# Mutating a nanobody against an AraC family transcriptional regulator

The surface covered by this nanobody combined one face of a helix with neighboring strands and a little loop. The helical part mixed leucines and alanines with polar and acidic side chains, while the strands offered both hydrophobic and basic residues. This surface belonged to an AraC family transcriptional regulator from Caballeronia insecticola, and the sequence used may represent just one domain of that protein.

Target sequence: MASFTTFTQRPSINDMRLSIFALDGVFDTGLTALLDTFATANELAALQGFDAAPVEVNLVGVRRRVRTALGFSAMVEPLSAVRQPDWVVVPARHAN

Starting nanobody (VHH): EVQLQASGGGLVQPGGSLRLSCAASGIDFRFARTSWYRQAPGKQREVVATIYPYAFLIYQDSVEGRFTISRDMAKNTVYLQMNSLKPEDTAVYFCNARRAALGLPEYWGQGTQVTVSS

A model of the two together, with the target as the first chain:
């Protein structure tokens, strides 16, 4: 799960913003593994009594729809709809 | 203890609409993968639509454009809006939920009958 090391003087963990930037052809397994990983971390934090989720996750793309490598159509947020992230992850995709 | 309650089925004419609801207790839909499945008589249960955490949505090809999966976080409820219904959509519909963590069991609601006939 989260491999990040917390540095002193950082804001609360609910200030970490992660955007997952899905491009057409994205491998379904990579995308869903990321979604599941951060959802698990946030659920575990809630179960342990923390007041806020450690990571704010947004699934974003160039357009509102993304076609995955397996051919599914996925809905994502446009880049203009999310606040500037602290981290961006671009999951692997099928090249041409 | 996780409990899922599916409701909203009924009899409707072709071209009609229904909205199914799946209310949950004991599981937080913010962090769960939730799916609607259907099973027609004599056929295997098949997935219709899935909503992942953070609003990633997947639809079966035969329902894309006609069905919409959504959720209401305040009510911890997932919906399936079914428009332009066809006789081929006749089935018992089930909701299913899975926590994101690997190895955890999945949970099933009781089925709700949807019948599309003239």
């Amino acid at each position: 799960m989260a491999s990040f090391t917390t540095f002193t003087q950082r804001p609360s963990i609910n200030d970490m913003r992660l955007s997952i930037f899905a491009l057409d052809g994205v491998f379904d397994t990579g995308l869903t593994a990321l979604l599941d990983t951060f959802a698990t971390a946030n659920e575990l934090a809630a179960l342990q009594g923390f007041d806020a989720a450690p990571v704010e996750v947004n699934l974003v793309g160039v357009r509102r729809r993304v076609r995955t490598a397996l051919g599914f159509s996925a809905m994502v947020e446009p880049l203009s709809a999310v606040r500037q992230p602290d981290w961006v992850v671009v999951p692997a995709r099928h090249a041409n | 203890e996780v409990q899922l309650q599916a409701s909203g089925g009924g009899l409707v004419q072709p071209g009609g609409s229904l909205r199914l609801s799946c209310a949950a207790s004991g599981i937080d839909f913010r962090f769960a993968r939730t799916s609607w499945y259907r099973q027609a008589p004599g056929k295997q249960r098949e997935v219709v639509a899935t909503i992942y955490p953070y609003a990633f949505l997947i639809y079966q090809d035969s329902v894309e454009g006609r069905f919409t999966i959504s959720r209401d976080m305040a009510k911890n409820t997932v919906y399936l809006q079914m428009n332009s219904l066809k006789p081929e959509d006749t089935a018992v519909y089930f909701c299913n939920a899975r926590r994101a963590a690997l190895g955890l069991p999945e949970y099933w609601g009781q089925g709700t009958q949807v019948t599309v006939s003239s």

All structures here were predicted, and every binding outcome was computed from their interfaces rather than measured. Residues are numbered sequentially along each chain, not by an antibody scheme. A script chose the mutations, always on the nanobody, and each candidate was built from and compared with the best design so far, called the incumbent. The first incumbent was the starting nanobody, which could not be placed on the target with confidence.

## Candidate 1: A101S

A101S, in CDR3, left predicted binding about where it was. Serine added a hydroxyl to a small side chain, but neither version of the nanobody had a reliable docking position, so there were no contacts to compare. The starting design remained the incumbent.

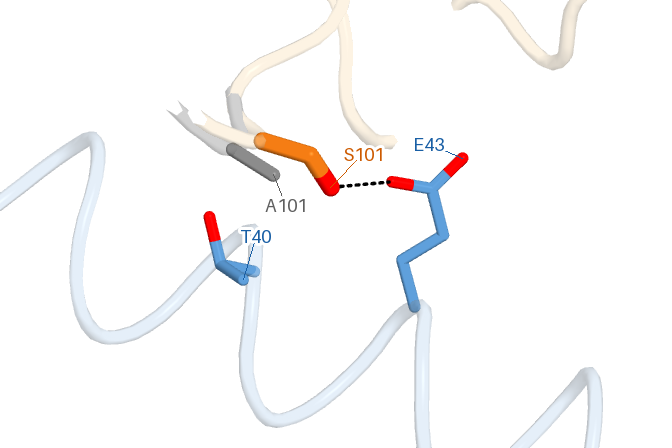
A101S is shown near target T40 and E43, with the old side chain in gray, the new one in orange and target residues in blue. Each close-up shows one of several predicted models, with close polar atoms joined by dashes; the description keeps to bonds found in a majority of the models.

## Candidate 2: A100P

With A100P, also in CDR3, computed binding went up. The alanine version had lacked a dependable pose, whereas the proline rested against D36, A39 and T40 on the target helix. Proline restricts the backbone and presents a compact nonpolar ring, so it may have both steadied the loop and fitted against these short side chains. A100P was carried forward.

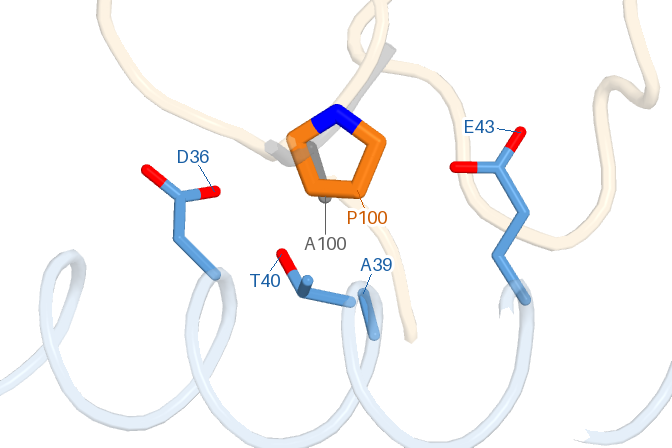
A100P is shown with target D36, A39, T40 and E43.

## Candidate 3: Y52S

The CDR2 mutation Y52S came out far behind in the prediction. The incumbent's tyrosine lay against target T32 and L35, and with serine the complex no longer had a trustworthy pose. Serine kept a hydroxyl but gave up the ring, which suggested that covering this part of the helix required a sizable nonpolar surface.

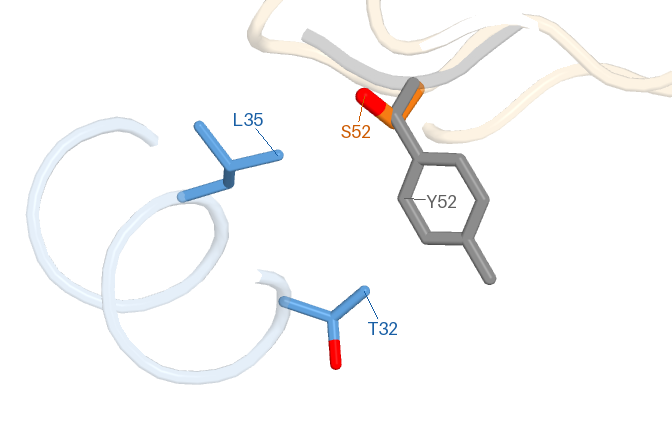
Y52S, laid onto the earlier design's pose, is shown with target T32 and L35.

## Candidate 4: Y52N

Y52N was also predicted to bind far worse. The tyrosine's contact with target T32 and L35 again gave way to an uncertain placement. Asparagine reaches farther than serine, but its polar amide was probably a poor partner for a leucine and a threonine methyl group. The incumbent kept its tyrosine.

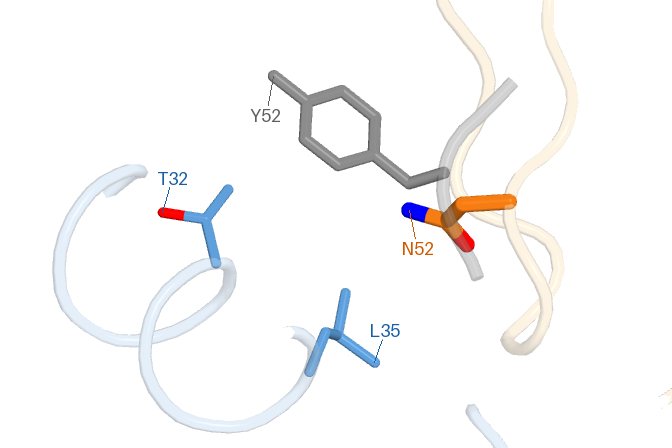
Y52N is shown with target T32 and L35.

## Candidate 5: F31Y

F31Y, in CDR1, ranked level with the incumbent in the prediction. Both phenylalanine and tyrosine leaned on target A39, N42 and E43, farther along the helix. The shared ring apparently supplied the contact, and the added hydroxyl brought no evident benefit despite its polar neighbors. The mutation was not kept.

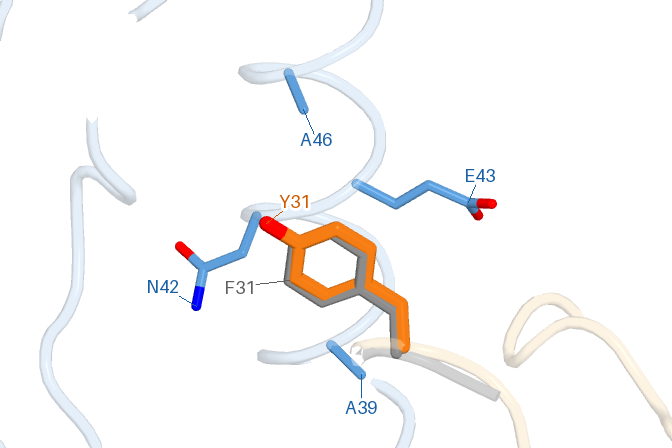
F31Y is shown with target A39, N42, E43 and A46.

## Candidate 6: L57W

Computed binding was essentially unchanged by L57W in CDR2. The leucine had only grazed target S73, A74 and M75, while tryptophan settled against target L31, T32, L35 and A74. Nearby, binder A55 reached target L59, and binder F56 gained side-chain contact and a backbone hydrogen bond with target M75.

There were losses too: binder F56 left target L31 and L35, and binder P53 left target A39. The large indole seemed to have taken over surface that its neighbor already covered, rearranging the interface for no net gain. Leucine stayed.

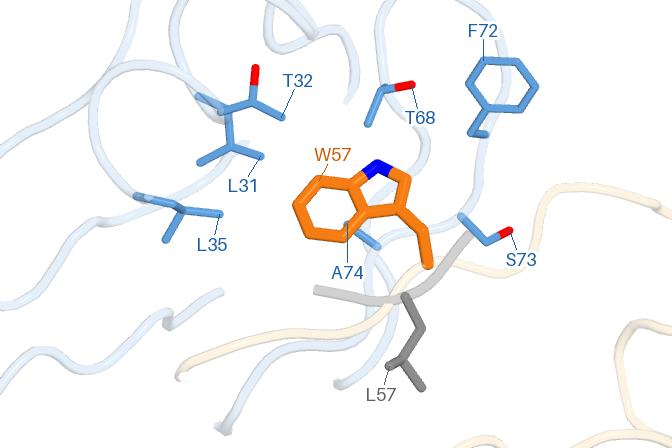
L57W is shown with target L31, T32, L35, T68, F72, S73 and A74.

## Candidate 7: I58W

I58W, at the next CDR2 position, was computed to be unfavorable. Isoleucine had sat against target F72, and the tryptophan variant could not be docked with confidence. Pairing two aromatic side chains can look attractive, but the rigid indole may have been too bulky for the space beside this strand. The incumbent stood.

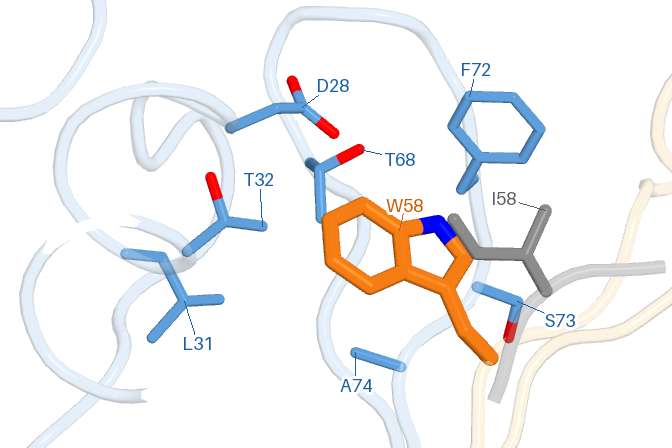
I58W is shown with target D28, L31, T32, T68, F72, S73 and A74.

## Candidate 8: F31N

F31N sent computed binding sharply down. Phenylalanine had covered target A39, N42 and E43, whereas asparagine left the nanobody without a settled pose. Together with the tolerated tyrosine, this suggested that a broad ring was useful here. Even polar residues such as glutamate have methylene groups for a ring to lie on, so a polar patch need not call for a polar partner. F31 was retained.

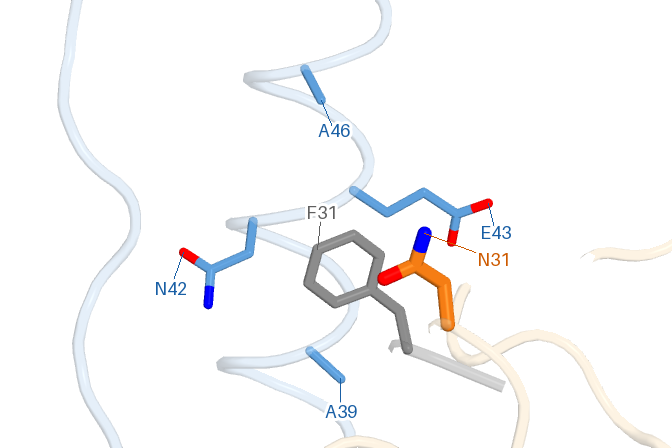
F31N is shown with target A39, N42, E43 and A46.

## Candidate 9: Y52F

Y52F came out ahead in the prediction. Phenylalanine met the same target residues as tyrosine, T32 and L35, but the surroundings shifted. Binder F56 moved from target L31 and A74 to target V57 and N58, binder L57 gained firmer contact with target M75, and binder P100 lost target A39.

The results at position 52 now fitted one reading: the ring was useful, and polar groups were not. Removing the hydroxyl may have avoided the cost of shielding it from water, or allowed CDR2 to settle differently. This candidate became the incumbent.

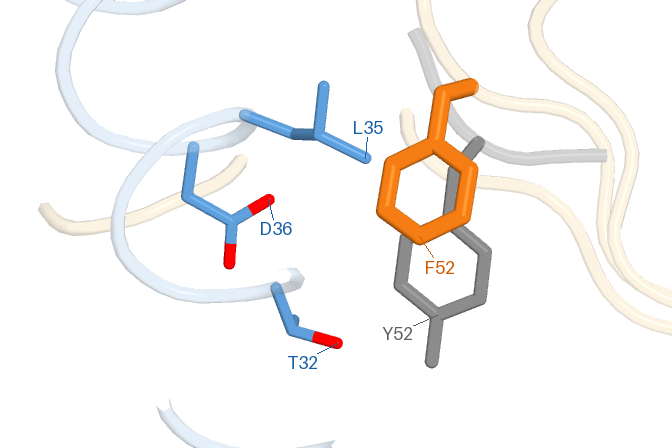
Y52F is shown with target T32, L35 and D36.

## Candidate 10: F31Y

Applied to the new incumbent, F31Y ranked far lower in predicted binding. The phenylalanine now touched target E43 and A46, while tyrosine took up the earlier position against target A39, N42 and E43. Binder F56 likewise returned to target L31 and A74, leaving target V57 and N58, and binder V47 lost target F72.

Tyrosine therefore seemed to undo the rearrangement that had accompanied Y52F. Because the same mutation had been neutral before, the penalty probably depended on the rest of the interface more than on the hydroxyl itself. It was discarded.

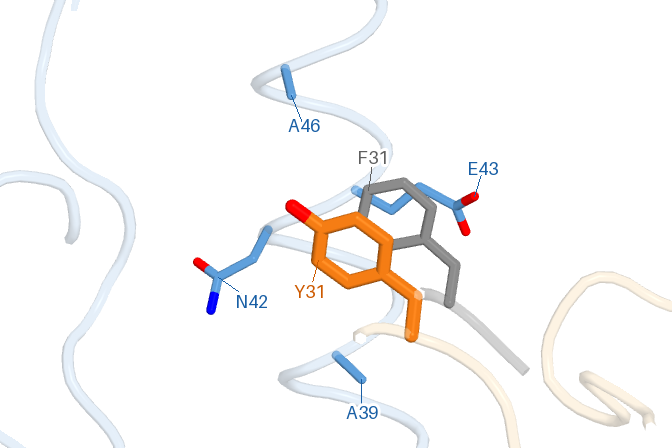
F31Y is shown with target A39, N42, E43 and A46.

## Candidate 11: L57F

The prediction put L57F far behind the incumbent. By this stage the leucine both touched target M75 and formed a backbone-to-backbone hydrogen bond with it, and phenylalanine left no reliable pose. Size alone could not explain this, since the larger tryptophan had been tolerated in an earlier background. A ring may have disturbed the closer pairing with the strand, though the contacts did not establish that. Leucine was kept.

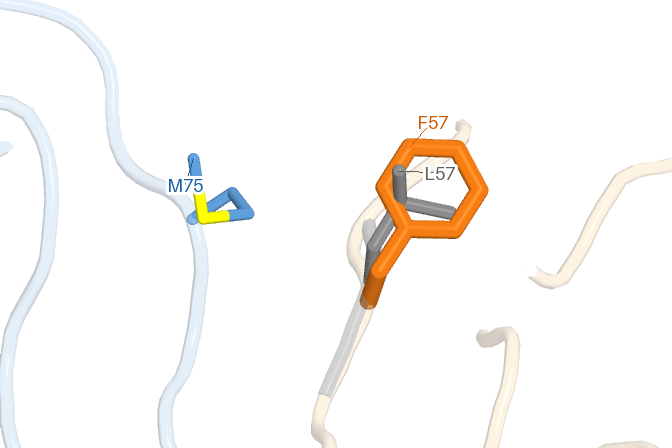
L57F is shown with target M75.

## Candidate 12: F56I

F56I, in CDR2, raised computed binding by a large margin. Phenylalanine had spread across target L35, V57, N58 and L59, while isoleucine touched only the leucines, L35 and L59. Binder Y54 also gained contact with target F38 and a hydrogen bond to the backbone of target A39.

A smaller, branched side chain plausibly fitted better between the helix and the strand, letting the neighboring loop approach. The breadth of the phenylalanine's contacts had been a poor guide to its value. F56I entered the incumbent.

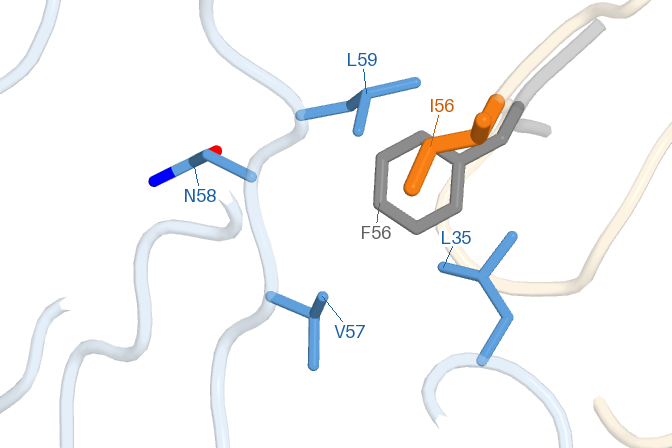
F56I is shown with target L35, V57, N58 and L59.

## Candidate 13: L102G

L102G, in CDR3, made no appreciable difference to computed binding. Neither leucine nor glycine touched the target consistently, although binder P100 registered contact with target T40 in the variant. Removing the whole side chain at little cost suggested that it contributed little to the interface. The incumbent was unchanged.

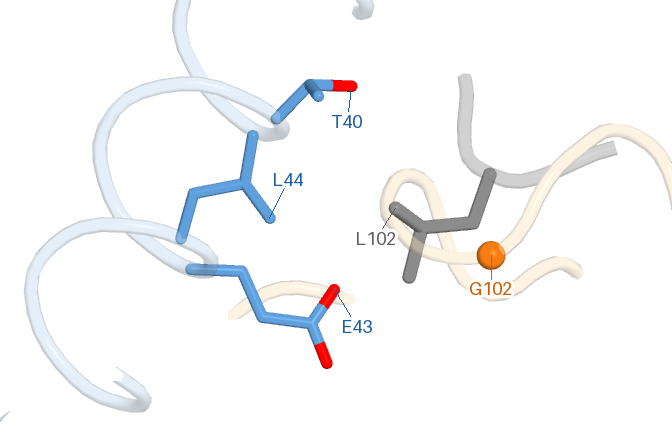
L102G is shown near target T40, E43 and L44.

## Candidate 14: Y54S/I56T

The CDR2 pair Y54S/I56T was predicted to bind better. Tyrosine had touched target F38, A39 and V57 and hydrogen-bonded to the backbone of F38 and A39, whereas serine kept only the V57 contact. Threonine, branched like isoleucine but smaller and more polar, stayed against target L35 and L59.

The contacts did not explain the gain, since hydrogen bonds were lost and nothing new appeared. Reduced crowding was one possibility, but neither mutation was tested alone, so neither could take the credit. Both were carried forward.

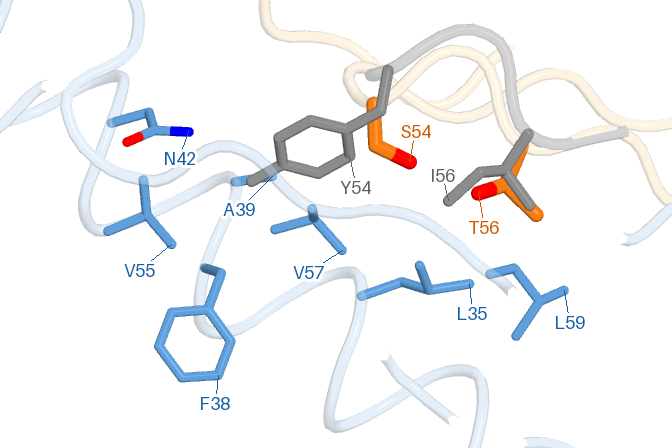
Y54S/I56T is shown with target L35, F38, A39, N42, V55, V57 and L59.

## Candidate 15: A55G/L104G

A55G/L104G, spanning CDR2 and CDR3, tied with the incumbent in the prediction. Neither position had a lasting target contact before or after mutation. Binder A101 picked up target T40 and E43 as binder P100 lost target A39, consistent with a small shift of CDR3 along the helix. The pair was not adopted.

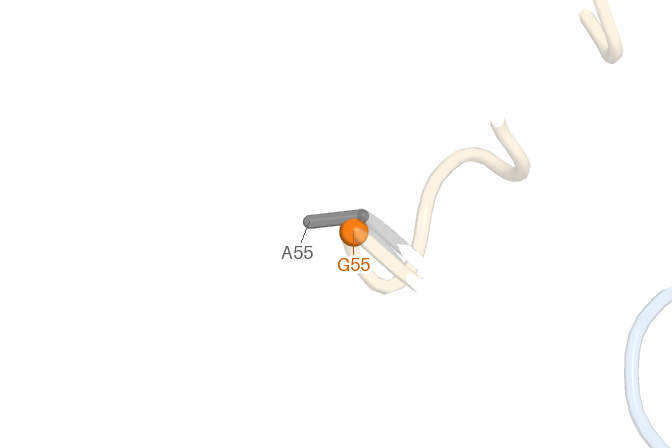
A55G is shown with no target residue close enough to be drawn.

## Candidate 16: F31Y

In this background, F31Y left computed binding roughly unchanged. Phenylalanine lay against target N42, E43 and A46, while tyrosine retained only E43, a loss that carried no clear penalty. Tyrosine had thus been neutral or strongly unfavorable in the predictions, depending on context, and never an improvement. Phenylalanine stayed.

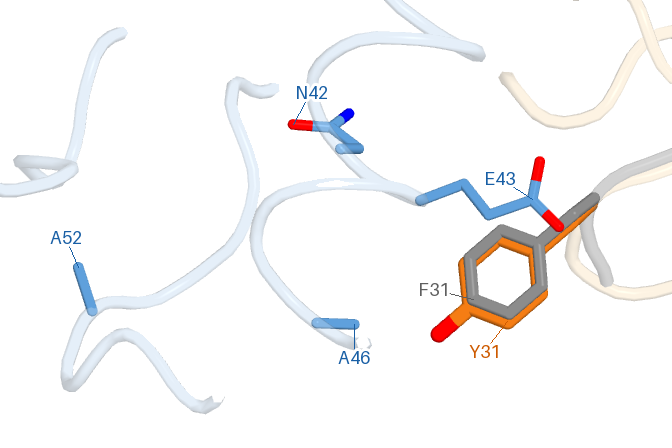
F31Y is shown with target N42, E43, A46 and A52.

## Candidate 17: R98Y

R98Y, in CDR3, was computed to be neutral. Arginine had made no persistent target contact, and tyrosine only brushed target D36. Binder A101 gained target T40 while binder P100 lost target A39. Position 98 appeared too peripheral for the exchange of a charge for a ring to matter, and the incumbent remained.

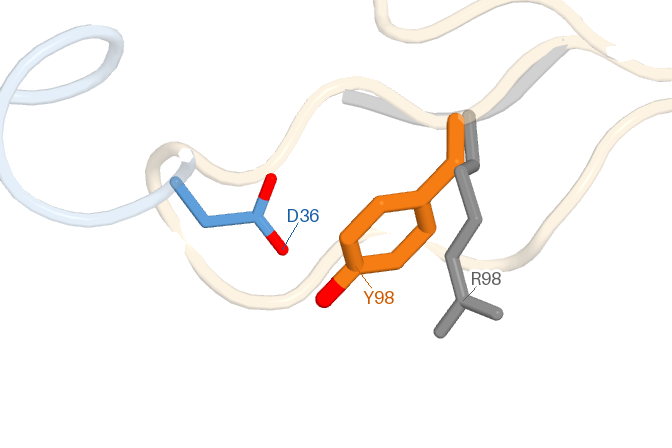
R98Y is shown with target D36.

## Candidate 18: F31Q/P100R

With F31Q/P100R, computed binding went down. Glutamine kept target E43 but lost the phenylalanine's contacts with target N42 and A46. Arginine only skimmed target D36 and T40, where proline had sat against D36, A39 and T40, and it formed no salt bridge despite the nearby acid. Both mutations replaced a nonpolar ring with a flexible polar chain, so either or both could have caused the decline. Neither was kept.

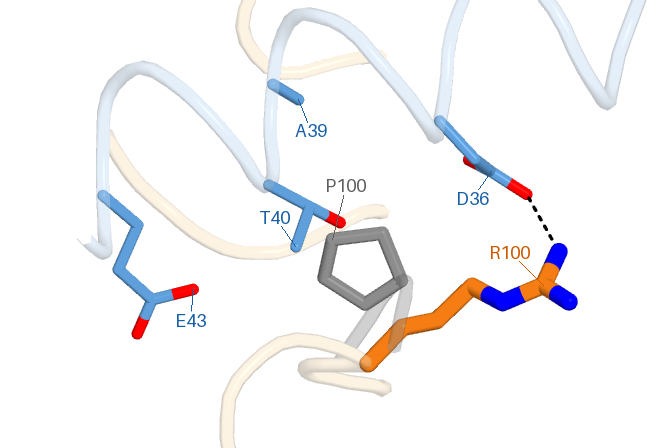
P100R is shown with target D36, A39, T40 and E43.

## The final design

The best design overall was candidate 14, which differed from the start by Y52F/Y54S/F56T/A100P. It was predicted to bind far better than the starting nanobody, and its modelled interface was confident.

Final nanobody: EVQLQASGGGLVQPGGSLRLSCAASGIDFRFARTSWYRQAPGKQREVVATIFPSATLIYQDSVEGRFTISRDMAKNTVYLQMNSLKPEDTAVYFCNARRPALGLPEYWGQGTQVTVSS

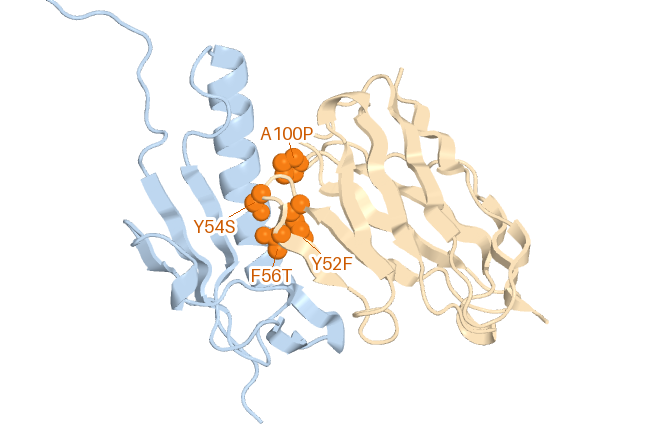
The whole final complex is shown with the target in pale blue, the binder in pale orange and the side chains that differ from the start as orange spheres.

## What this target wanted from a binder

Along the helix, the predictions favored nonpolar rings: binder F52 against target T32 and L35, binder F31 against target N42, E43 and A46, and binder P100 against target D36, A39 and T40. Between helix and strand they favored a compact, branched residue at binder position 56, facing target L35 and L59. Isoleucine served there, as did threonine when paired with binder S54 beside target V57.

At the other strand, the favored model kept aliphatic side chains, with binder L57 on target M75 and binder I58 on target F72 and A74. Backbone hydrogen bonds joined binder L57 to target M75 and binder Y59 to target S73. Salt bridges linked binder R33, R99, D61 and E64 to target D36, E43, R67 and R65, respectively, although no mutation tested their contribution.

The predictions argued against small polar residues at binder positions 31 and 52, phenylalanine at 56 or 57, tryptophan at 58, and the F31Q/P100R pair. Changes tried at binder positions 55, 98, 101, 102 and 104 offered no computed gain. Overall, the predictions favored rings on the helix and modest side chains along the strands, with each mutation judged in the background where it would be used.